**A minibinder for a bacterial O-methyltransferase, one variant at a time**

The target, a bacterial O-methyltransferase (possibly one domain of a longer protein): MALLNWHEDFIVNLVSLVRPKIYVELGIYHCALFNRLVPFAEQLIGVDISTEAGKYMQQSSKTRFFNGTTQEFAEEVRGNTFQIDMLFIDADHSKEAVLQDFKDFFPFVAPHGLVLLHDTHPGNEQMIQPEWCGTAYLAIDELLREAGSSYELMTIPISPGLTICRKRQVQLAWQEK
The starting binder, a minibinder of 63 residues: SEKKVKEVLEEIFESLLEELKNGDWEDFVRFVLSKIKKFSEDEAKFIISNAITALVIYRFFRR

Computed backbone of the complex, before any changes:
Amino acid sequence: MALLNWHEDFIVNLVSLVRPKIYVELGIYHCALFNRLVPFAEQLIGVDISTEAGKYMQQSSKTRFFNGTTQEFAEEVRGNTFQIDMLFIDADHSKEAVLQDFKDFFPFVAPHGLVLLHDTHPGNEQMIQPEWCGTAYLAIDELLREAGSSYELMTIPISPGLTICRKRQVQLAWQEK
Amino acid sequence: SEKKVKEVLEEIFESLLEELKNGDWEDFVRFVLSKIKKFSEDEAKFIISNAITALVIYRFFRR
Repeated sequence: MALLNWHEDFIVNLVSLVRPKIYVELGIYHCALFNRLVPFAEQLIGVDISTEAGKYMQQSSKTRFFNGTTQEFAEEVRGNTFQIDMLFIDADHSKEAVLQDFKDFFPFVAPHGLVLLHDTHPGNEQMIQPEWCGTAYLAIDELLREAGSSYELMTIPISPGLTICRKRQVQLAWQEK
Repeated sequence: SEKKVKEVLEEIFESLLEELKNGDWEDFVRFVLSKIKKFSEDEAKFIISNAITALVIYRFFRR
């Protein structure tokens, strides 16, 4: 069974419970998901290369549109004390772009923060076309090999797939209960 | 139909701990997929969203 956008209702449910302070979405298109999350986060940043995407964003003191590449946004926030509680990587669907976005933004993910990666379990060969899932699913094997103790991954095998990553915090001795 | 969705969700949540203890999370997802085949697309998405939310909370936020 293919439920092409099942991830959106799931993400709304999750965000409504987790209540991230800072949510970042890389690739917002027409803000169908982004806008639904506004009630549940304190700050939301949407990044898209298309100026058109910003026209769909809900006007709010909570929301910010960055018109540019994800690399340009990464450069803008470099050196900041910026901490992302939940990051959704959904811009470019190529393996290389997904890996680069993960690499660029993972340092800014808060301890125990979540990274969500879309299109990571295409249901058939037609879904690996660029306008569908692309090659994003190939990034997951590499991320698993590189994880060490830094994060853990869970890829939900319901087409087109969503991978949920949790950043691990090294627990300092004084933080024990 | 709302009654049937609620009953399936209760069944899924009752099985969550047992499925995760005795199998991996992939077994749980297969169980959920088996339960939604008789529902509409909208009902199936609702069931999936709640089931996967529970899985994530249990796995990443349980102590």

Everything said here about structure, contacts and binding was computed; none of it was measured in a laboratory.

The binder's second and third helices lay against the target. The site combined the target's flexible N-terminal stretch (M1 to N5), the helix residues W6, D9, F10, N13, L14 and L17, the loop residues P157 and I158, and strand residues including E152, M154, I156, I164 and R166. It was largely greasy, with a few charged and polar groups among the hydrophobic ones. In the starting model, the binder's W25, V29 and L33 on helix 2 covered the target's M154 to I158 region. Helix 3 ran from E41 and K45, near the target's L3, past S49, I52, T53 and V56, to F60 and F61 at the far end. Each variant below was built on the best design so far and compared with it.

1. The first variant carried S49M/T53Y/F60R, all on helix 3. It was much less likely to bind, by the model, and the starting design stayed in place. Before the change, the binder's S49 touched the target's D9 and F10 and hydrogen-bonded to N13, T53 sat against F10 and N13, and F60 lay among E152, M154, I164 and R166. The variant gave no pose that could be trusted. One possible reason is that arginine put a charge where F60 had met the greasy M154 and I164, but the three mutations were not separated.

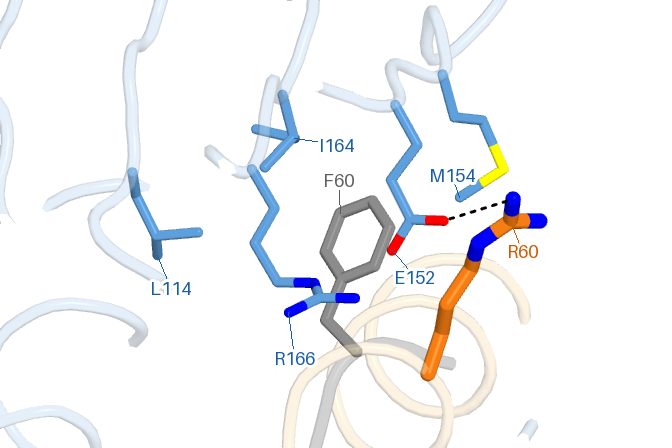
The binder's F60R mutation, with the old side chain in gray, the new one in orange and the target's L114, E152, M154, I164 and R166 in blue. Each close-up shows one of several predicted models, with close polar atoms joined by dashes; some don't hold up in repeat predictions, and the text doesn't count them.

2. Next came F60N alone. This too was expected to be a far weaker binder, and the start remained the best design so far. With only one mutation, the loss belonged to position 60. Phenylalanine had filled a patch made by the target's M154 and I164, flanked by the charged E152 and R166. Asparagine is smaller and polar, so it probably could not replace that greasy contact. The complex was again not placed reliably.

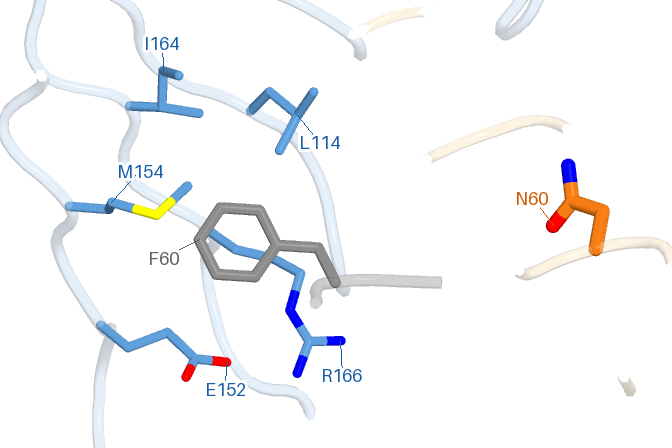
The binder's F60N mutation, laid onto the earlier design's pose, near the target's L114, E152, M154, I164 and R166.

3. The third variant joined N50F/F60I/F61M, again on helix 3. It came out far behind in the prediction, and nothing was carried forward. The binder's N50 had only grazed the target's N13, while F61 had rested on V18 and L114 beside F60's patch. Isoleucine and methionine are both hydrophobic, so greasiness alone may not have been enough; both lack an aromatic ring. Which mutation did the harm could not be told, since no confident model emerged.

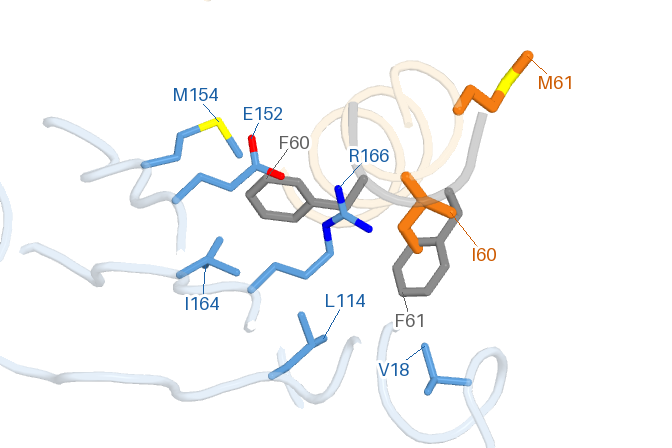
The binder's F60I and F61M mutations, laid onto the earlier design's pose, near the target's V18, L114, E152, M154, I164 and R166.

4. Then D24Q/V56T was tried. By the model it was much less likely to bind, so the start held its place. The binder's D24, in a loop, had no steady contact with the target. V56, on helix 3, was buried against the target's F10, L14 and I164. Threonine is close to valine in size but brings a hydroxyl group, which may have been unwelcome among those greasy neighbors. The pose was uncertain, and the two mutations were tested only together.

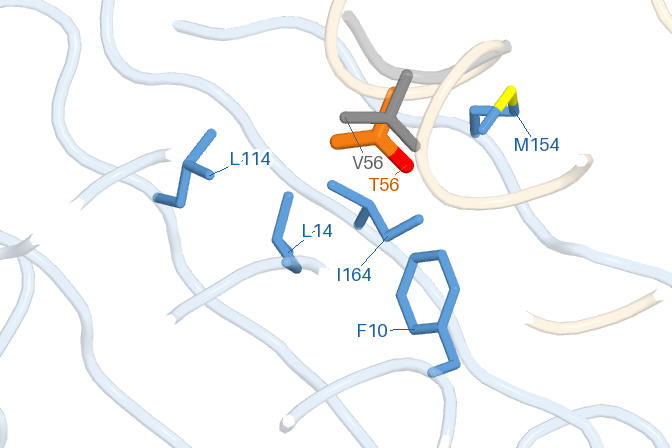
The binder's V56T mutation near the target's F10, L14, L114, M154 and I164.

5. K45R, a single mutation near the start of helix 3, came out ahead in the prediction and became the best design so far. The binder's K45 had leaned on the target's L3 and W6. In its place, R45's side chain hydrogen-bonded to the backbone of L4 and lay against D9. Both residues are positively charged, but arginine has more hydrogen-bonding groups, which may explain why it suited this polar edge better.

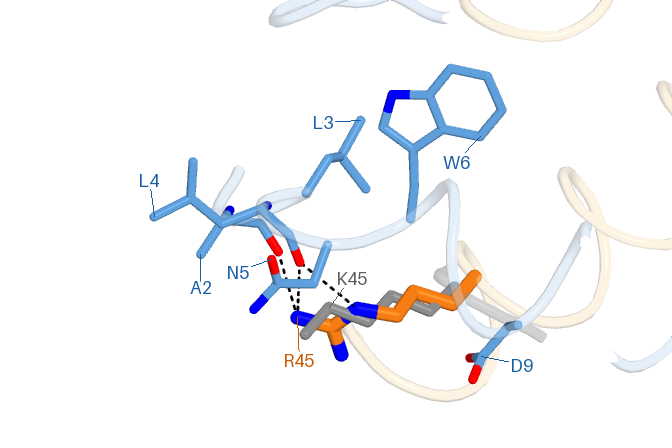
The binder's K45R mutation near the target's A2, L3, L4, N5, W6 and D9.

6. V56F followed, alone, on the design now carrying R45. It was expected to be a much weaker binder, and the best design so far was unchanged. V56 had been in contact with the target's F10 and I164. Phenylalanine keeps the greasy character but is much larger, so a likely reason is that there was no room for it. The model offered no dependable pose to check this against.

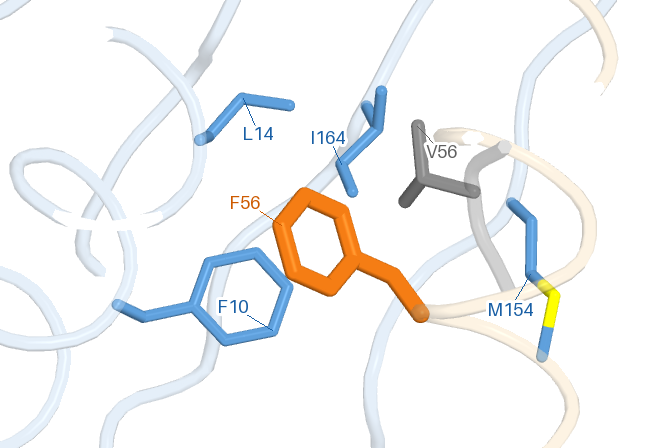
The binder's V56F mutation near the target's F10, L14, M154 and I164.

7. W25M, a single mutation on helix 2, fell far behind in the prediction and was dropped. The binder's W25 had packed against the target's M154, and M25 still did. The listed contact therefore does not explain the size of the loss. Tryptophan's broad aromatic surface may have mattered in a way that a simple contact does not show.

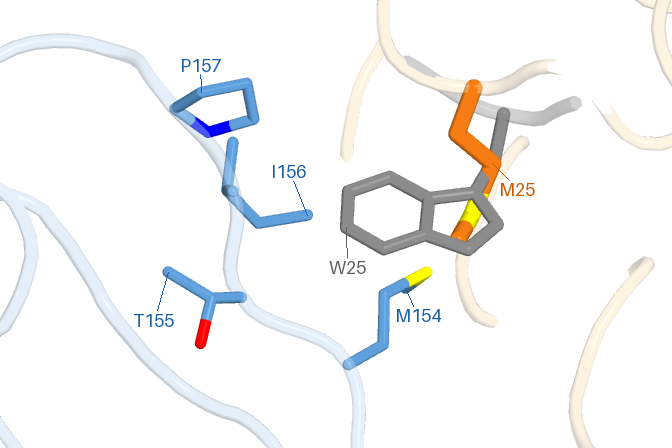
The binder's W25M mutation near the target's M154, T155, I156 and P157.

8. The next variant combined R45K/T53S/R62L. It was much less likely to bind, by the model, and R45 stayed. Returning to lysine gave up the hydrogen bond to the target's L4 backbone and the contact with D9, leaving K45 against W6. S53 kept T53's hydrogen bond to the target's N13 but lost the packing on F10 and N13, perhaps because serine lacks threonine's methyl group. R62 had barely met W174, and L62 had no steady contact. The blame cannot be divided among the three.

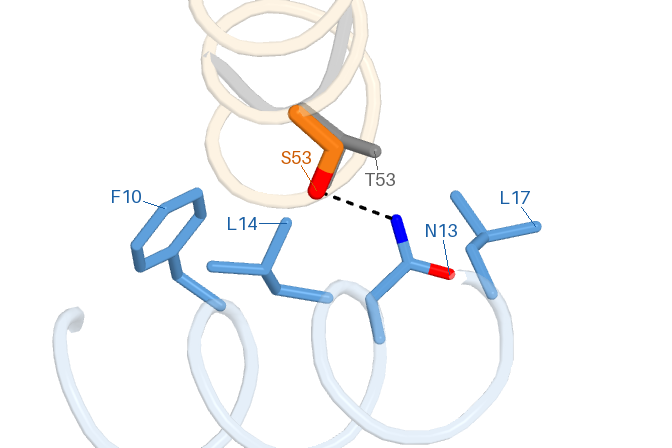
The binder's T53S mutation near the target's F10, N13, L14 and L17.

9. I36V/I52L was the next pair, one mutation on helix 2 and one on helix 3. It was expected to be a stronger binder, and both mutations were carried forward. V36 gave up I36's contact with the target's M1. L52 touched the same W6, F10 and I156 that I52 had. Around them, the binder's E26 gained P157 and R45 gained L3, while I48 lost W6. These mixed shifts do not clearly account for the gain, and the pair was not split.

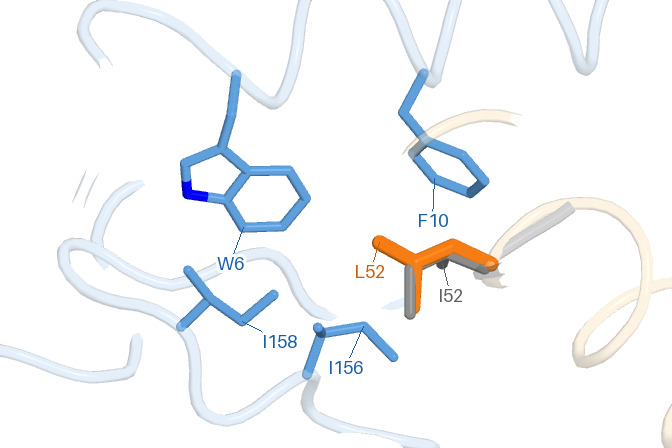
The binder's I52L mutation near the target's W6, F10, I156 and I158.

10. E2R/S49A/R59W came next. The variant came out ahead in the prediction, and all three mutations were kept. Position 2, on helix 1, had no steady contact before or after. S49 had hydrogen-bonded to the target's F10 backbone and, through its own backbone, to N13; A49 instead packed on D9 and F10. W59 held the target's M154, as R59 had, and may have suited it better as an uncharged aromatic. Elsewhere the binder's R63 formed a salt bridge with E152. The gain belongs to the set.

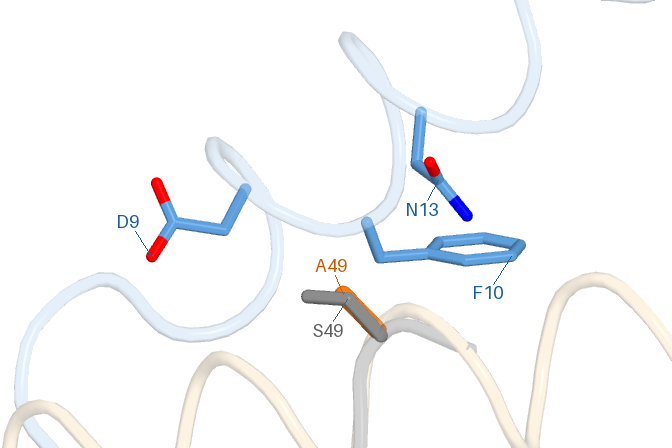
The binder's S49A mutation near the target's D9, F10 and N13.

11. With L20V/N50F, the variant was less likely to bind, by the model, and the previous design stood. The binder's position 20 had no steady contact with either side chain, and position 50 only brushed the target's N13 in both. Nearby, E41 and A44 lost their hold on the target's L3 while I48 gained it. An exposed phenylalanine may have brought little benefit here, though the contacts do not settle the matter.

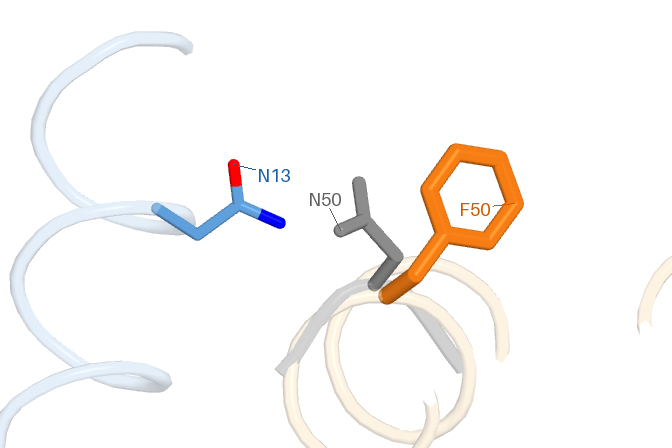
The binder's N50F mutation near the target's N13.

12. E26Y/V36T/A49N was expected to be a weaker binder, and none of it was kept. Y26 still touched the target's P157, and T36 still barely met M1. The clearer change was at position 49, where A49's packing on D9 and F10 gave way to N49's contact with N13. The binder's A44 also lost L3, and R45 lost W6. Asparagine is bulkier and more polar than alanine, which may have disturbed this close stretch, but the mutations came together.

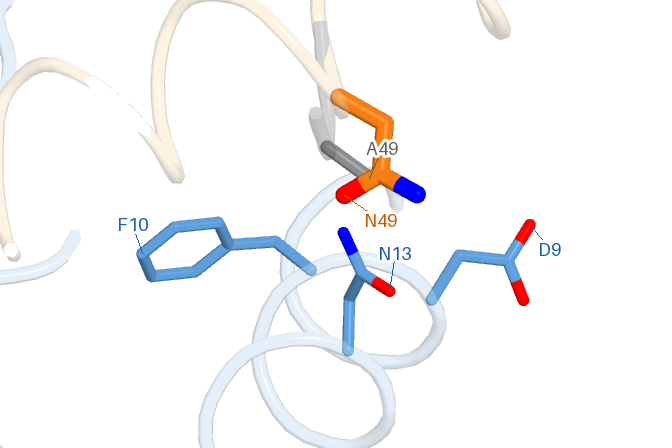
The binder's A49N mutation near the target's D9, F10 and N13.

13. L33S/F60A then came out far behind in the prediction, leaving the best design so far intact. L33, on helix 2, had packed on the target's I158, which S33 scarcely reached. F60 had covered E152, M154, I164 and R166, whereas A60 only grazed L114 and R166. Both mutations removed greasy bulk, a plausible shared reason. W59 gained contacts with E152 and L153, evidently without making up the loss.

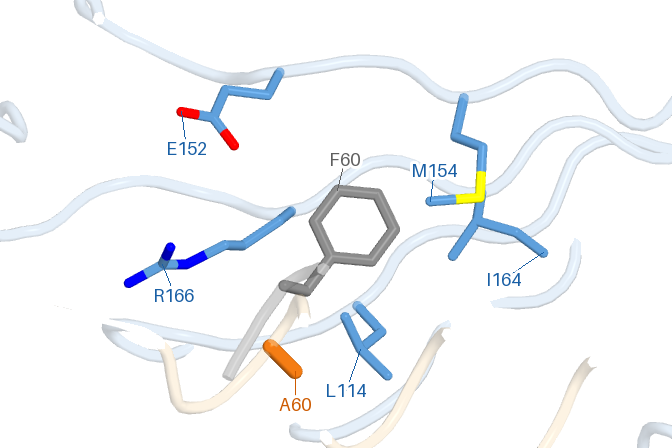
The binder's F60A mutation near the target's L114, E152, M154, I164 and R166.

14. R45G/L55A/F61Y, all on helix 3, was less likely to bind, by the model, and was set aside. G45 lost both R45's packing on the target's W6 and its salt bridge with D9. A55 no longer reached M154. Y61 kept R166, and its backbone hydrogen-bonded to W174. The loss of charge at 45 and of greasy bulk at 55 may each have counted, but the test cannot rank them.

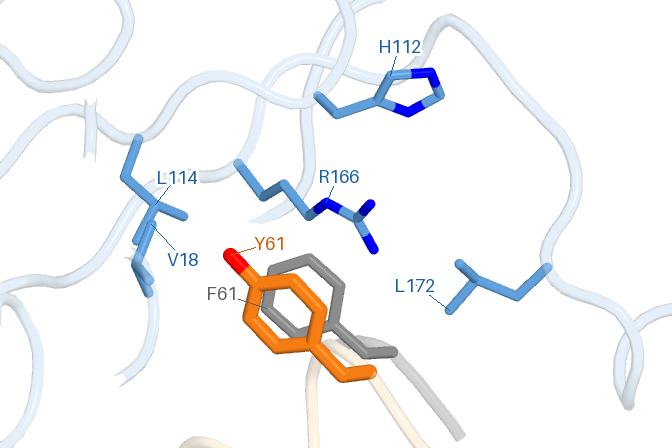
The binder's F61Y mutation near the target's V18, H112, L114, R166 and L172.

15. W25Y/N50F/R62L was expected to be a much weaker binder, so W25 remained. Here the whole pose moved. Y25 met the target's W6 and I158 instead of M154, while the binder's V29 and L33 lost their contacts with the P157 and I158 loop. F50 still only skimmed N13, and position 62 had no steady contact. Tyrosine is smaller than tryptophan and carries a hydroxyl, so it may not have anchored helix 2 as well, though it was not tested alone.

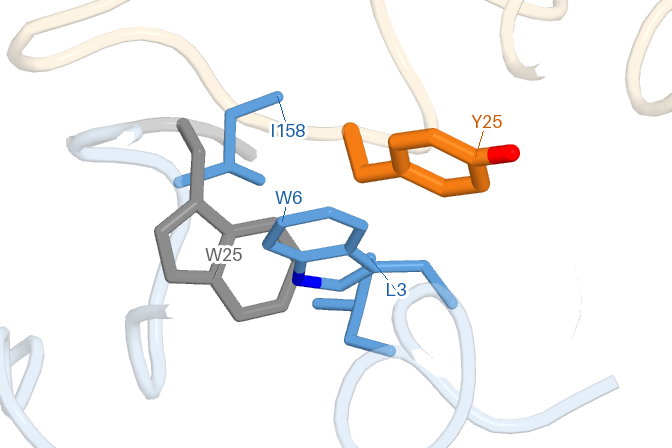
The binder's W25Y mutation, with the old binder laid onto the new pose, near the target's L3, W6 and I158.

16. F60N returned as a single mutation, now on the improved design. It came out behind in the prediction, though by less than on the start, and F60 was retained. This time the pose could be read. N60 kept the backbone hydrogen bond to the target's R166 but lost all the side-chain packing on E152, M154, I164 and R166. New contacts by W25, I57 and W59 did not compensate. The small polar side chain probably left the greasy patch poorly covered.

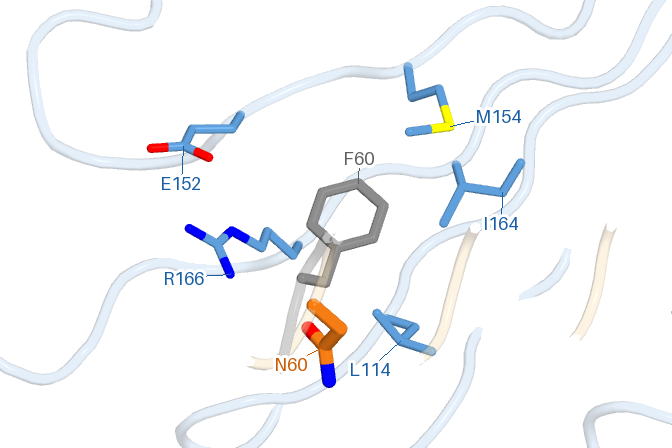
The binder's F60N mutation near the target's L114, E152, M154, I164 and R166.

17. W25Y/S34E/N50F was less likely to bind, by the model, and the best design so far did not change. Y25 kept the target's M154 and added a side-chain hydrogen bond to the backbone of T155. E34 had no steady contact, and F50 still barely met N13. The binder's E41 and A44 both lost L3. The extra hydrogen bond evidently did not offset the variant's other effects, and the contacts do not show which mutation cost most.

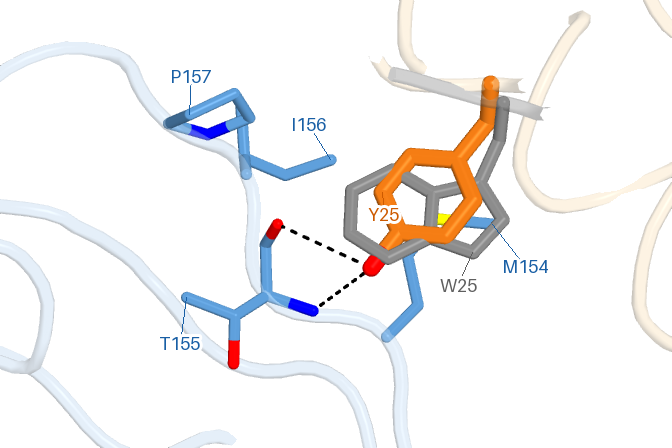
The binder's W25Y mutation near the target's M154, T155, I156 and P157.

The overall best was therefore the variant from paragraph 10, which carried E2R, I36V, K45R, S49A, I52L and R59W relative to the start. It was predicted to be a far stronger binder than the starting design, with a confidently modelled interface.

The final design: SRKKVKEVLEEIFESLLEELKNGDWEDFVRFVLSKVKKFSEDEARFIIANALTALVIYWFFRR

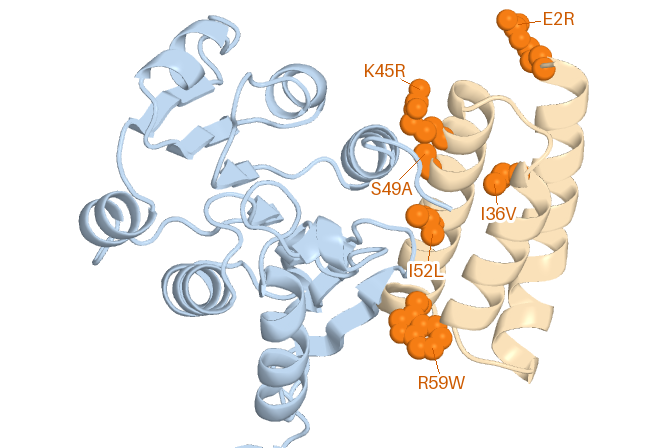
The whole final complex, with the target in pale blue, the binder in pale orange and the side chains that differ from the start as orange spheres.

What does this target want from a binder? The predictions favor a large aromatic side chain at position 60, over the target's M154 and I164; asparagine failed there alone on two backgrounds, and arginine, isoleucine and alanine failed in company. They favor tryptophan at 25, against M154: methionine lost alone, and tyrosine lost in two combinations. Position 56, facing F10, L14 and I164, seems to want valine, since phenylalanine was too much by itself and threonine lost alongside another mutation.

At 45, arginine is favored near L4, W6 and D9. It won alone, and variants that replaced it with lysine or glycine lost, though other mutations came with them. Alanine at 49, leucine at 52 and tryptophan at 59 arrived in winning groups, so each is a reasonable choice rather than a proven one. Leucine at 33 and 55 and threonine at 53 are also best left alone, with the same doubt.

The main things to avoid are polar or shrunken side chains in the greasy patch and oversized ones at 56. Phenylalanine at 50 is a poor bet as well: it appeared only in losing combinations and, whenever the pose was clear, barely touched the target.